# Side-chain swaps in a nanobody against a Paenibacillus PqqD family protein

The site on this PqqD family protein from Paenibacillus poses a problem of mixed chemistry. It is largely helical, with hydrocarbon and aromatic side chains lying among amides, hydroxyls and a carboxylate. A binder has to cover the nonpolar patches without leaving the polar groups short of partners. All structures and outcomes here are computed rather than measured, so each verdict on binding is a prediction from a modelled interface.

Target sequence: MLSNVVYSKNISWTLLSDSMFVFDEITNKMYLFKGLSRDFWLLIQNNSNISDVIKKLAETNNVEYTFMENKVVQITNKLVKKNLLIWS

Starting nanobody: EVQLVESGGGLVQAGGSLRLSCAASGRTVILLITGWFRQAPGKERTFVARINWSGSSTYYADSVKGRFTISRDNAKNTVYLQMNSLKPEDTAIYYCAASTSYTGDFDADYWGQGTQVTVSS

Predicted starting complex, target first:
């Protein structure tokens, strides 16, 4: 069931100013998240349910749920493909 | 990789009902939009219905509005098309289709093999 995500093992991150730096200790790749990707990443820390995160981001950004769903689904799929998130 | 498998097609008399299923397997991605297209003999494939991942938004072709209902069960990773009040004009191969994004058009990334629906008068 593709509804919950958690951070992959061997991933570390830090927030510097408004940029989120995410490091994959296995591949030695560094990723820079800003804006929506940063906010999504931070919300996953406390809530693995993607639908809940979409709702929160839609409310915070004052946009329709379906608009935010489109954005978050694409981000989720991308981060899972990169092995930064895993299905739980 | 994602595979879409349709089922539920068959022969039915006009006025009857059928329920099509589209099961997604090989899942590593969320399918933002899933829906149905149909292709009658000698005709182009045309849009029928679509539903977003949460199930909160549906859209239908005018020719089926009020008669067909699209729904989904995310626990089973399956999308359904309930077809009521079927007409001979609904005779077609029905294809499940899905996309990981939506840009204003349903531009499908994945297609099923199709299931035949035949409506006799």
């Amino acid at each position: 069931m593709l509804s919950n995500v958690v951070y992959s093992k061997n991933i570390s991150w830090t927030l510097l100013s408004d940029s989120m730096f995410v490091f994959d200790e296995i591949t030695n790749k560094m990723y820079l998240f800003k804006g929506l990707s940063r906010d999504f990443w931070l919300l996953i820390q406390n809530n693995s349910n993607i639908s809940d995160v979409i709702k929160k981001l839609a409310e915070t950004n004052n946009v329709e749920y379906t608009f935010m769903e489109n954005k978050v689904v694409q981000i989720t799929n991308k981060l899972v493909k990169k092995n930064l998130l895993i299905w739980s | 990789e994602v595979q879409l498998v349709e089922s539920g097609g068959g022969l039915v008399q006009a006025g009857g009902s059928l329920r099509l299923s589209c099961a997604a397997s090989g899942r590593t991605v969320i399918l933002l939009i899933t829906g149905w297209f149909r292709q009658a003999p000698g005709k182009e494939r045309t849009f029928v219905a679509r539903i977003n991942w949460s199930g909160s938004s549906t859209y239908y072709a005018d020719s089926v509005k009020g008669r067909f209902t699209i729904s989904r069960d995310n626990a089973k990773n399956t999308v359904y098309l309930q077809m009521n009040s079927l007409k001979p004009e609904d005779t077609a191969i029905y294809y499940c289709a899905a996309s990981t994004s939506y840009t204003g058009d349903f531009d499908a990334d994945y297609w099923g093999q199709g299931t035949q629906v035949t409506v006799s008068s």

Numbering is sequential along each chain and follows no antibody scheme. Initially, the binder's CDR1 lies against target L2, E69, N70, V73, N77 and W87. CDR2 hydrogen-bonds to target E69 and reaches I50, I54 and V73, while CDR3 makes a backbone hydrogen bond to target N70. Each candidate is made by swapping binder residues in the running best and is compared with it.

## T28->L and S101->A

Combining T28->L and S101->A is likely an improvement. In CDR1, L28 keeps threonine's backbone hydrogen bond to target W87 and adds nonpolar contact with that residue and target L2. In CDR3, A101 rests against target Q74, which serine only grazed. Binder I30 also gains contact with target T76. Closer packing plausibly explains the gain, though neither swap can be credited alone. Both are carried forward.

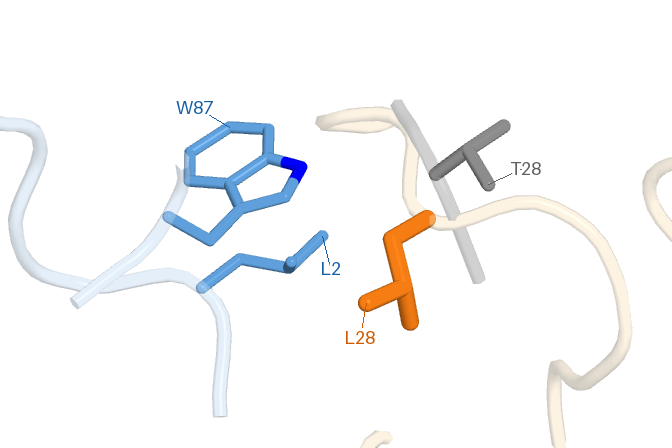
T28->L beside target L2 and W87, with the old side chain gray, the new one orange and target residues blue. The close-ups each come from a single predicted structure, whose polar contacts are dashed; the description keeps to bonds found in a majority of the models.

## V29->S and L32->F

In this model, V29->S and L32->F appear to leave the binder far worse at binding the target. In CDR1, V29 lies against target N77, and L32 against target E69, N70 and V73. The candidate cannot be placed reliably, so its contacts are unknown. Serine offers less nonpolar surface, and phenylalanine may crowd the helix.

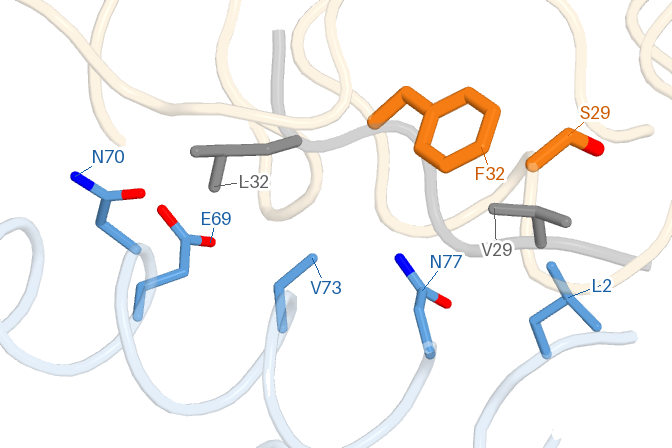
L32->F and V29->S, overlaid on the earlier pose, with target L2, E69, N70, V73 and N77.

## R27->E and I30->Y

With R27->E and I30->Y installed, the binder is predicted to prove markedly inferior. CDR1's R27 sits near the like-charged target K81, so glutamate looks attractive on paper. However, binder I30 nestles among target L2, V73, T76 and W87, where tyrosine may not fit. No dependable pose emerges to distinguish these effects.

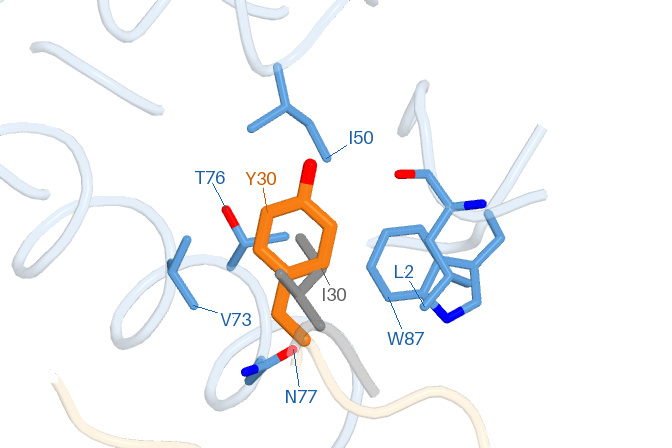
I30->Y, overlaid on the earlier pose, with target L2, I50, V73, T76, N77 and W87.

## T100->L

Predicted binding by the T100->L variant trails that of the running best by a wide margin. T100, in CDR3, skims target V73, Q74 and N77, while leucine only brushes N77. Such faint contacts do not explain the drop, and threonine may instead help shape the loop.

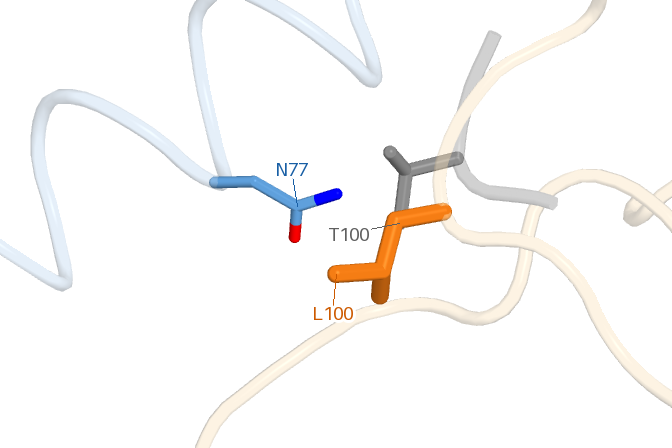
T100->L beside target N77.

## L32->V and N52->D

The variant with L32->V and N52->D is expected to engage the target far less strongly than the running best does, and its placement is uncertain. Valine shortens the side chain lying across target E69, N70 and V73. In CDR2, aspartate puts a negative charge where N52 hydrogen-bonds to target E69, which could cause repulsion. Either swap may be responsible.

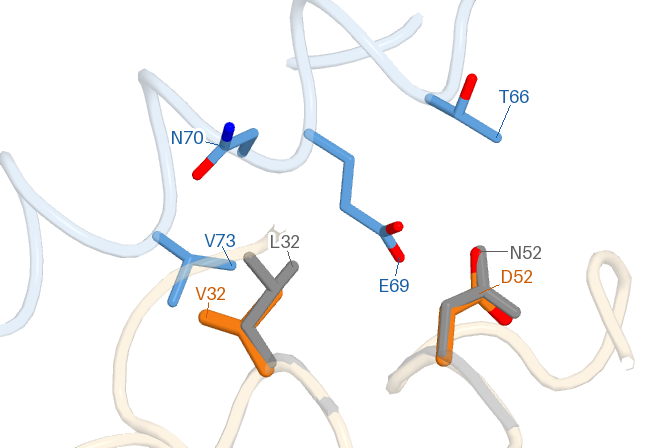
L32->V and N52->D, overlaid on the earlier pose, with target T66, E69, N70 and V73.

## A101->D

A101->D is likely a major setback. Aspartate trades alanine's packing against target Q74 for a hydrogen bond to it. Binder W53 gains contact with target V73, while binder I30 loses target L2. The new bond may not repay the cost of drawing a carboxylate out of water.

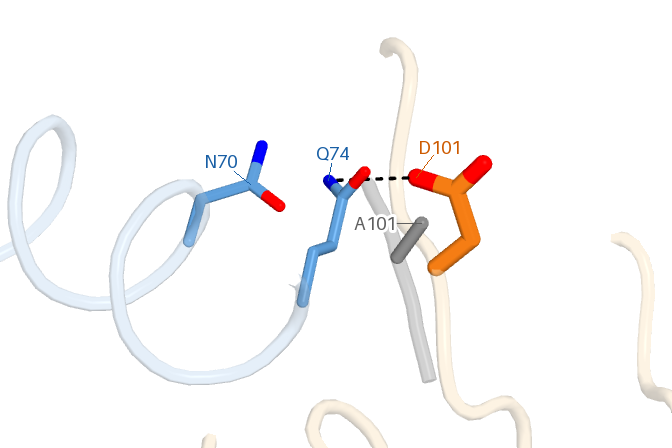
A101->D beside target N70 and Q74.

## I30->L and A101->Q

In this model, I30->L and A101->Q appear to make the binder worse at binding. L30 keeps isoleucine's contacts, including the backbone hydrogen bond to target N77, and now also leans on N77. Binder W53 gains a backbone bond to target E69 and contact with V73. Q101, though, scarcely meets target Q74. That looser fit could contribute, but the swaps are not separated.

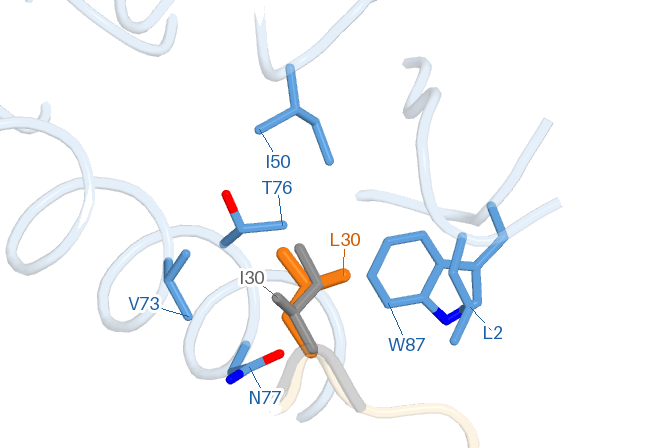
I30->L among target L2, I50, V73, T76, N77 and W87.

## A101->F

With A101->F installed, the binder is expected to prove inferior. Phenylalanine rests on target Q74 as alanine does but finds no new partner, and binder I30 loses target L2. Together with the aspartate and glutamine results, this suggests that position 101 suits a small side chain.

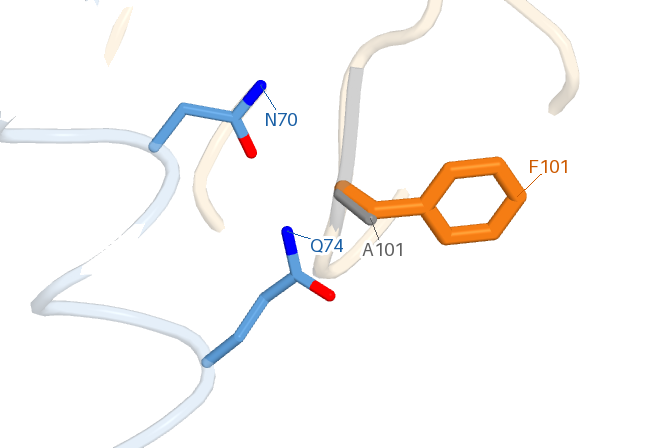
A101->F beside target N70 and Q74.

## T100->Y

Modelled binding by the T100->Y variant falls far behind that of the running best. Threonine's light touch on target V73, Q74 and N77 gives way to a complex with no trustworthy geometry. As with leucine, a larger side chain may disturb CDR3.

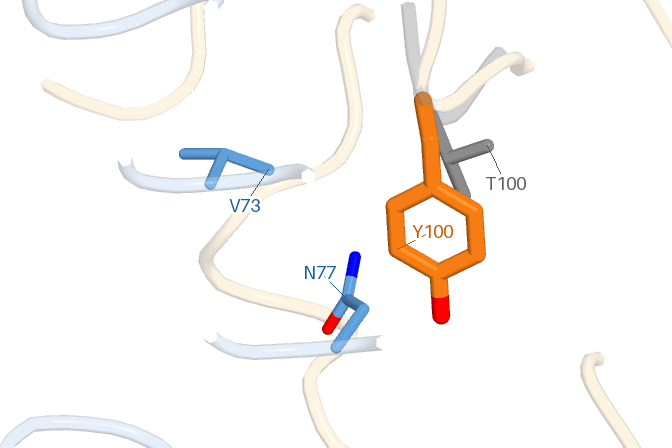
T100->Y, overlaid on the earlier pose, with target V73 and N77.

## L28->M and T100->Q

The variant with L28->M and T100->Q is predicted to engage the target less strongly than the running best does. M28 keeps leucine's contacts with target L2 and W87, and Q100 skims the same residues as threonine. Binder I30 loses target L2, while binder W53 gains target V73. These modest shifts leave the decline unexplained.

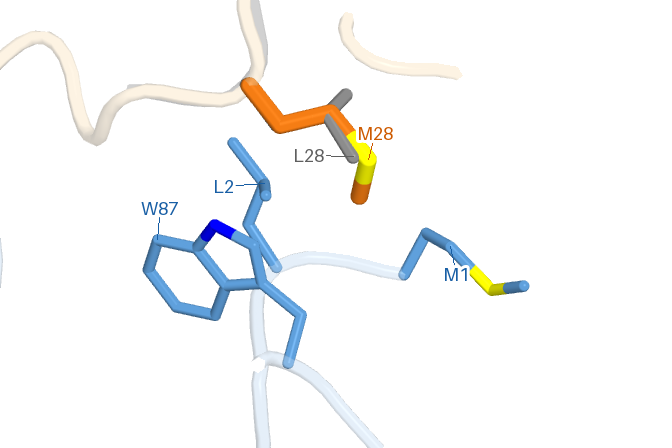
L28->M beside target M1, L2 and W87.

## I30->L and L32->I

Pairing I30->L with L32->I is likely a setback. L30 again adds packing against target N77, but I32 holds only target N70 and V73, releasing E69. Binder N52 and A101 lose their packing against target E69 and Q74, respectively, although binder W53 gains a backbone bond to E69 and contact with V73. Even between isomers, the position of a branch may matter.

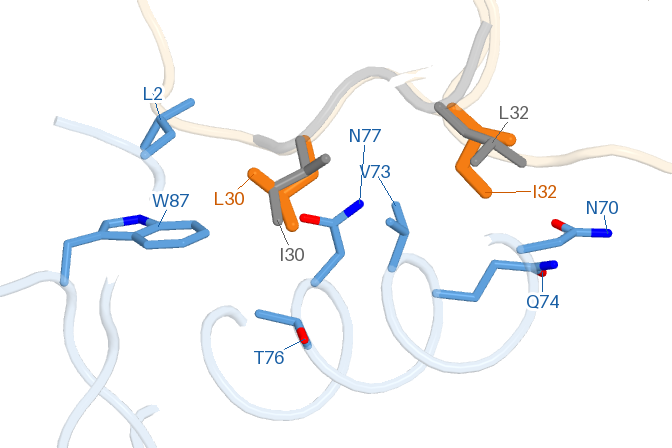
I30->L and L32->I with target L2, N70, V73, Q74, T76, N77 and W87.

## R27->Y and Y102->N

In this model, R27->Y and Y102->N appear to leave the binder much worse at binding. Y27 removes the like charge near target K81 but finds no stable partner. In CDR3, N102 loses the backbone hydrogen bond to target N70, and binder N52 stops packing against target E69. These losses may outweigh any relief from repulsion.

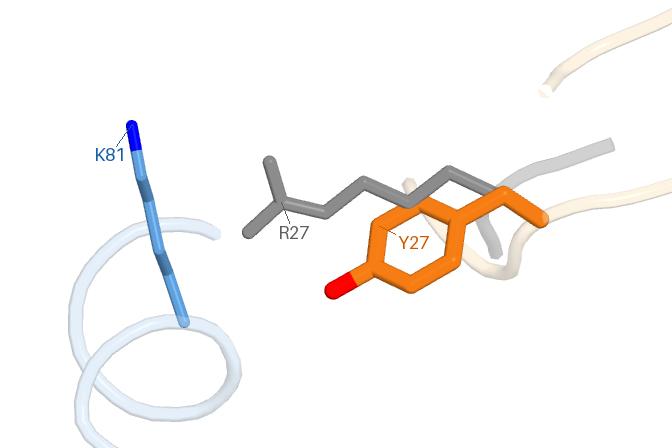
R27->Y near target K81.

## L28->P

With L28->P installed, the binder is predicted to prove far inferior, and its pose is unresolved. Leucine covers target L2 and W87 and bonds to W87 through its backbone. Proline restricts the backbone and lacks an amide hydrogen, so it could disrupt both interactions.

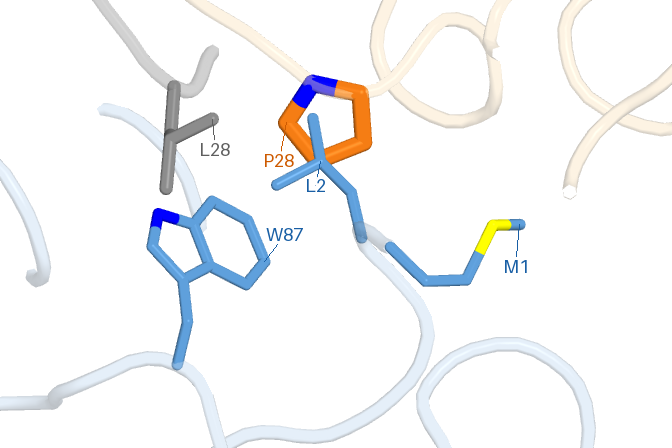
L28->P, overlaid on the earlier pose, with target M1, L2 and W87.

## S56->R and D105->S

Predicted binding by the variant with S56->R and D105->S surpasses that of the running best. In CDR2, serine only brushes target Y65 and T66, whereas R56 lies against Y65, whose ring can suit arginine's long chain and flat, charged tip. CDR3 position 105 has no lasting target contact before or after.

Binder W53 gains a backbone bond to target E69 and contact with V73, while binder I30, N52 and S54 lose packing against target T76, E69 and Y65, respectively. The arginine contact is a plausible but unisolated cause of the gain. Both swaps join the running best.

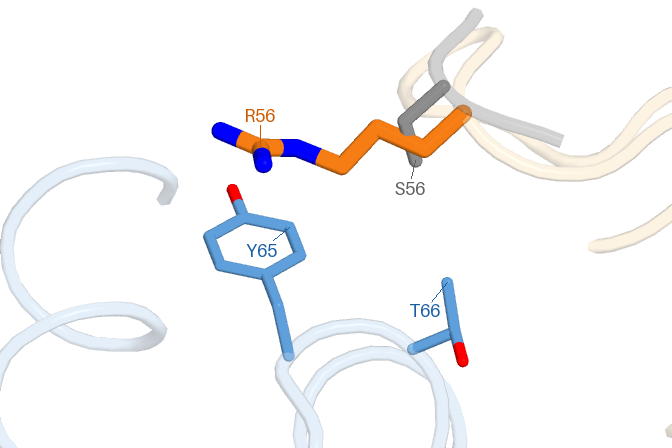
S56->R beside target Y65 and T66.

## L32->H and W53->F

The variant with L32->H and W53->F is expected to engage the target much less strongly than the running best does. H32 keeps target N70 and V73 but exchanges E69 for Q74. In CDR2, F53 retains target V73 and the backbone bond to E69, yet loses tryptophan's packing against target I50, I54 and E69. Binder I30 regains target T76, but binder Y102 loses its bond to target N70. Reduced nonpolar coverage probably contributes.

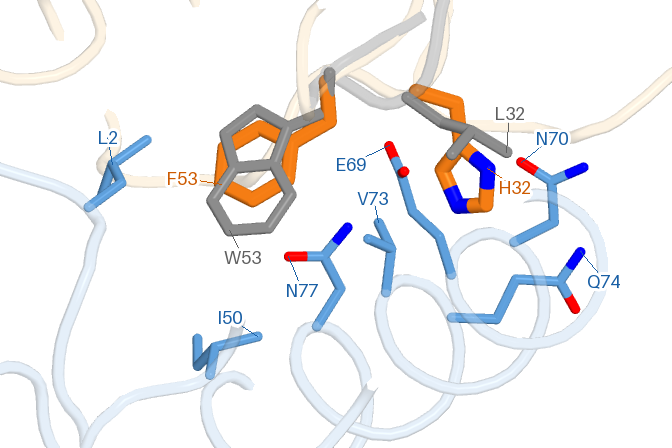
W53->F and L32->H with target L2, I50, E69, N70, V73, Q74 and N77.

## N52->F

N52->F is likely an improvement. Phenylalanine gives up the hydrogen bond to target E69 and instead lies across target T66 and E69. Binder I30 and A101 regain target T76 and Q74, respectively, while binder W53 loses packing against target E69 and V73. The ring may gain more by covering these residues' carbon atoms than asparagine did by bonding, especially as binder S54 still supplies E69 with a partner. The swap is carried forward.

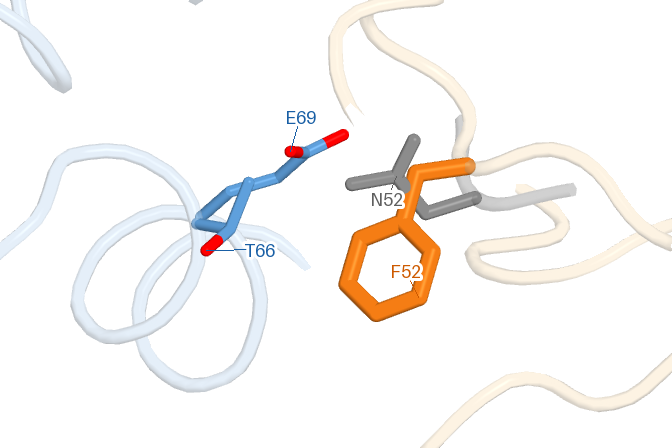
N52->F beside target T66 and E69.

## L32->W

In this model, L32->W appears to leave the binder far worse at binding. Leucine fits against target E69, N70 and V73, whereas the tryptophan candidate has no reliable placement. Its bulky ring system may be unable to match the surface that leucine follows.

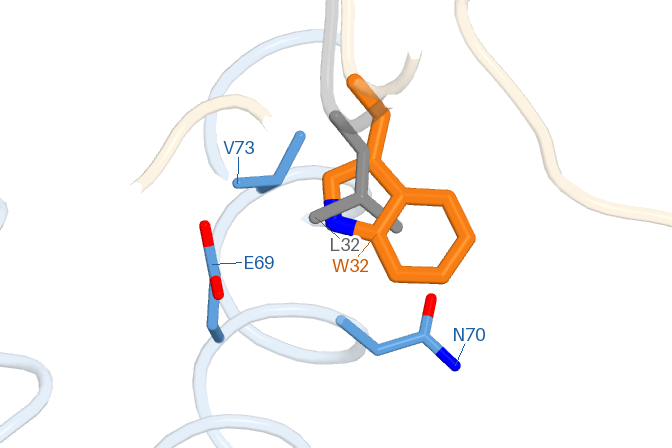
L32->W beside target E69, N70 and V73.

## I30->H and S54->K

With I30->H and S54->K installed, the binder is predicted to prove greatly inferior. Histidine brings a polar ring to isoleucine's largely nonpolar seat among target L2, V73, T76 and W87. Lysine could pair with target E69, but it removes the serine hydroxyl that already bonds there. The pose is too uncertain to apportion the loss.

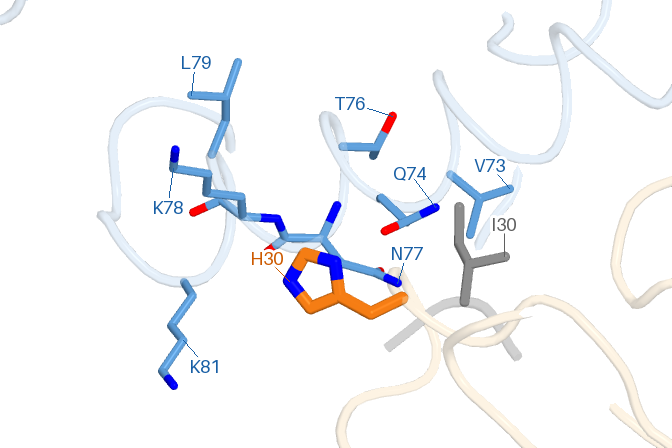
I30->H, overlaid on the earlier pose, with target V73, Q74, T76, N77, K78, L79 and K81.

## V29->S and L32->Y

Computed binding by the variant with V29->S and L32->Y lags far behind that of the running best, again without a credible pose. Serine removes valine's nonpolar surface beside target N77, and tyrosine puts a ring against target E69, N70 and V73. The result echoes the phenylalanine pairing, but V29->S is present in both and may share responsibility.

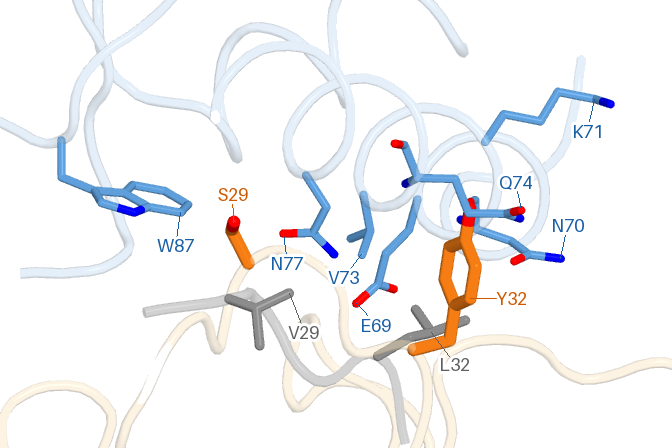
L32->Y and V29->S, overlaid on the earlier pose, with target E69, N70, K71, V73, Q74, N77 and W87.

## The final design

The best design overall carries T28->L, N52->F, S56->R, S101->A and D105->S. It is predicted to bind far better than the starting nanobody, and its interface is modelled with confidence.

Final nanobody: EVQLVESGGGLVQAGGSLRLSCAASGRLVILLITGWFRQAPGKERTFVARIFWSGRSTYYADSVKGRFTISRDNAKNTVYLQMNSLKPEDTAIYYCAASTAYTGSFDADYWGQGTQVTVSS

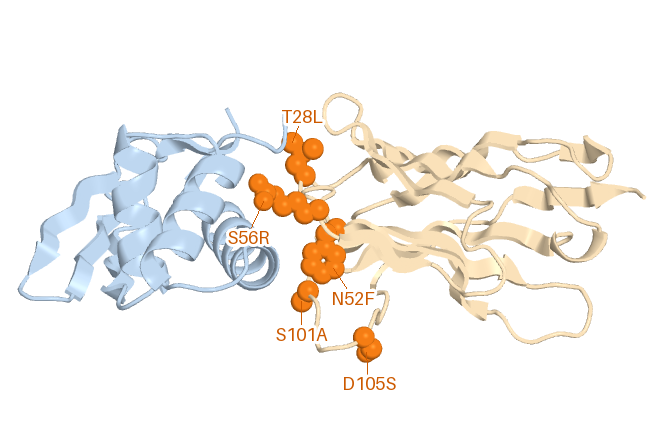
The whole final complex, with the target pale blue, the binder pale orange and side chains that differ from the start as orange spheres.

## What this target wants from a binder

The predictions favor a closely fitted aliphatic CDR1. Binder L28 and I30 cover target L2 and W87, with I30 also reaching V73 and T76. Binder V29 meets target N77, and L32 spans target E69, N70 and V73. Backbone hydrogen bonds from binder positions 28 and 30 to target W87 and N77 accompany this packing.

In CDR2, they favor aromatic F52 over target T66 and E69, W53 against target I50, and the small hydroxyl of S54 bonded to target E69. A long arginine at binder position 56 appears to suit target Y65. In CDR3, they favor compact T100, small A101 against target Q74, and Y102 with its backbone bond to target N70.

The clearest things to avoid, each tested alone, are proline at binder position 28, tryptophan at 32, leucine or tyrosine at 100, and aspartate or phenylalanine at 101. Rings at 30, other replacements at 32 and aspartate at 52 also fare poorly, though only in paired swaps. Overall, the predictions favor added packing that preserves the backbone hydrogen bonds, while extra bulk or a new polar bond is no guarantee of a gain.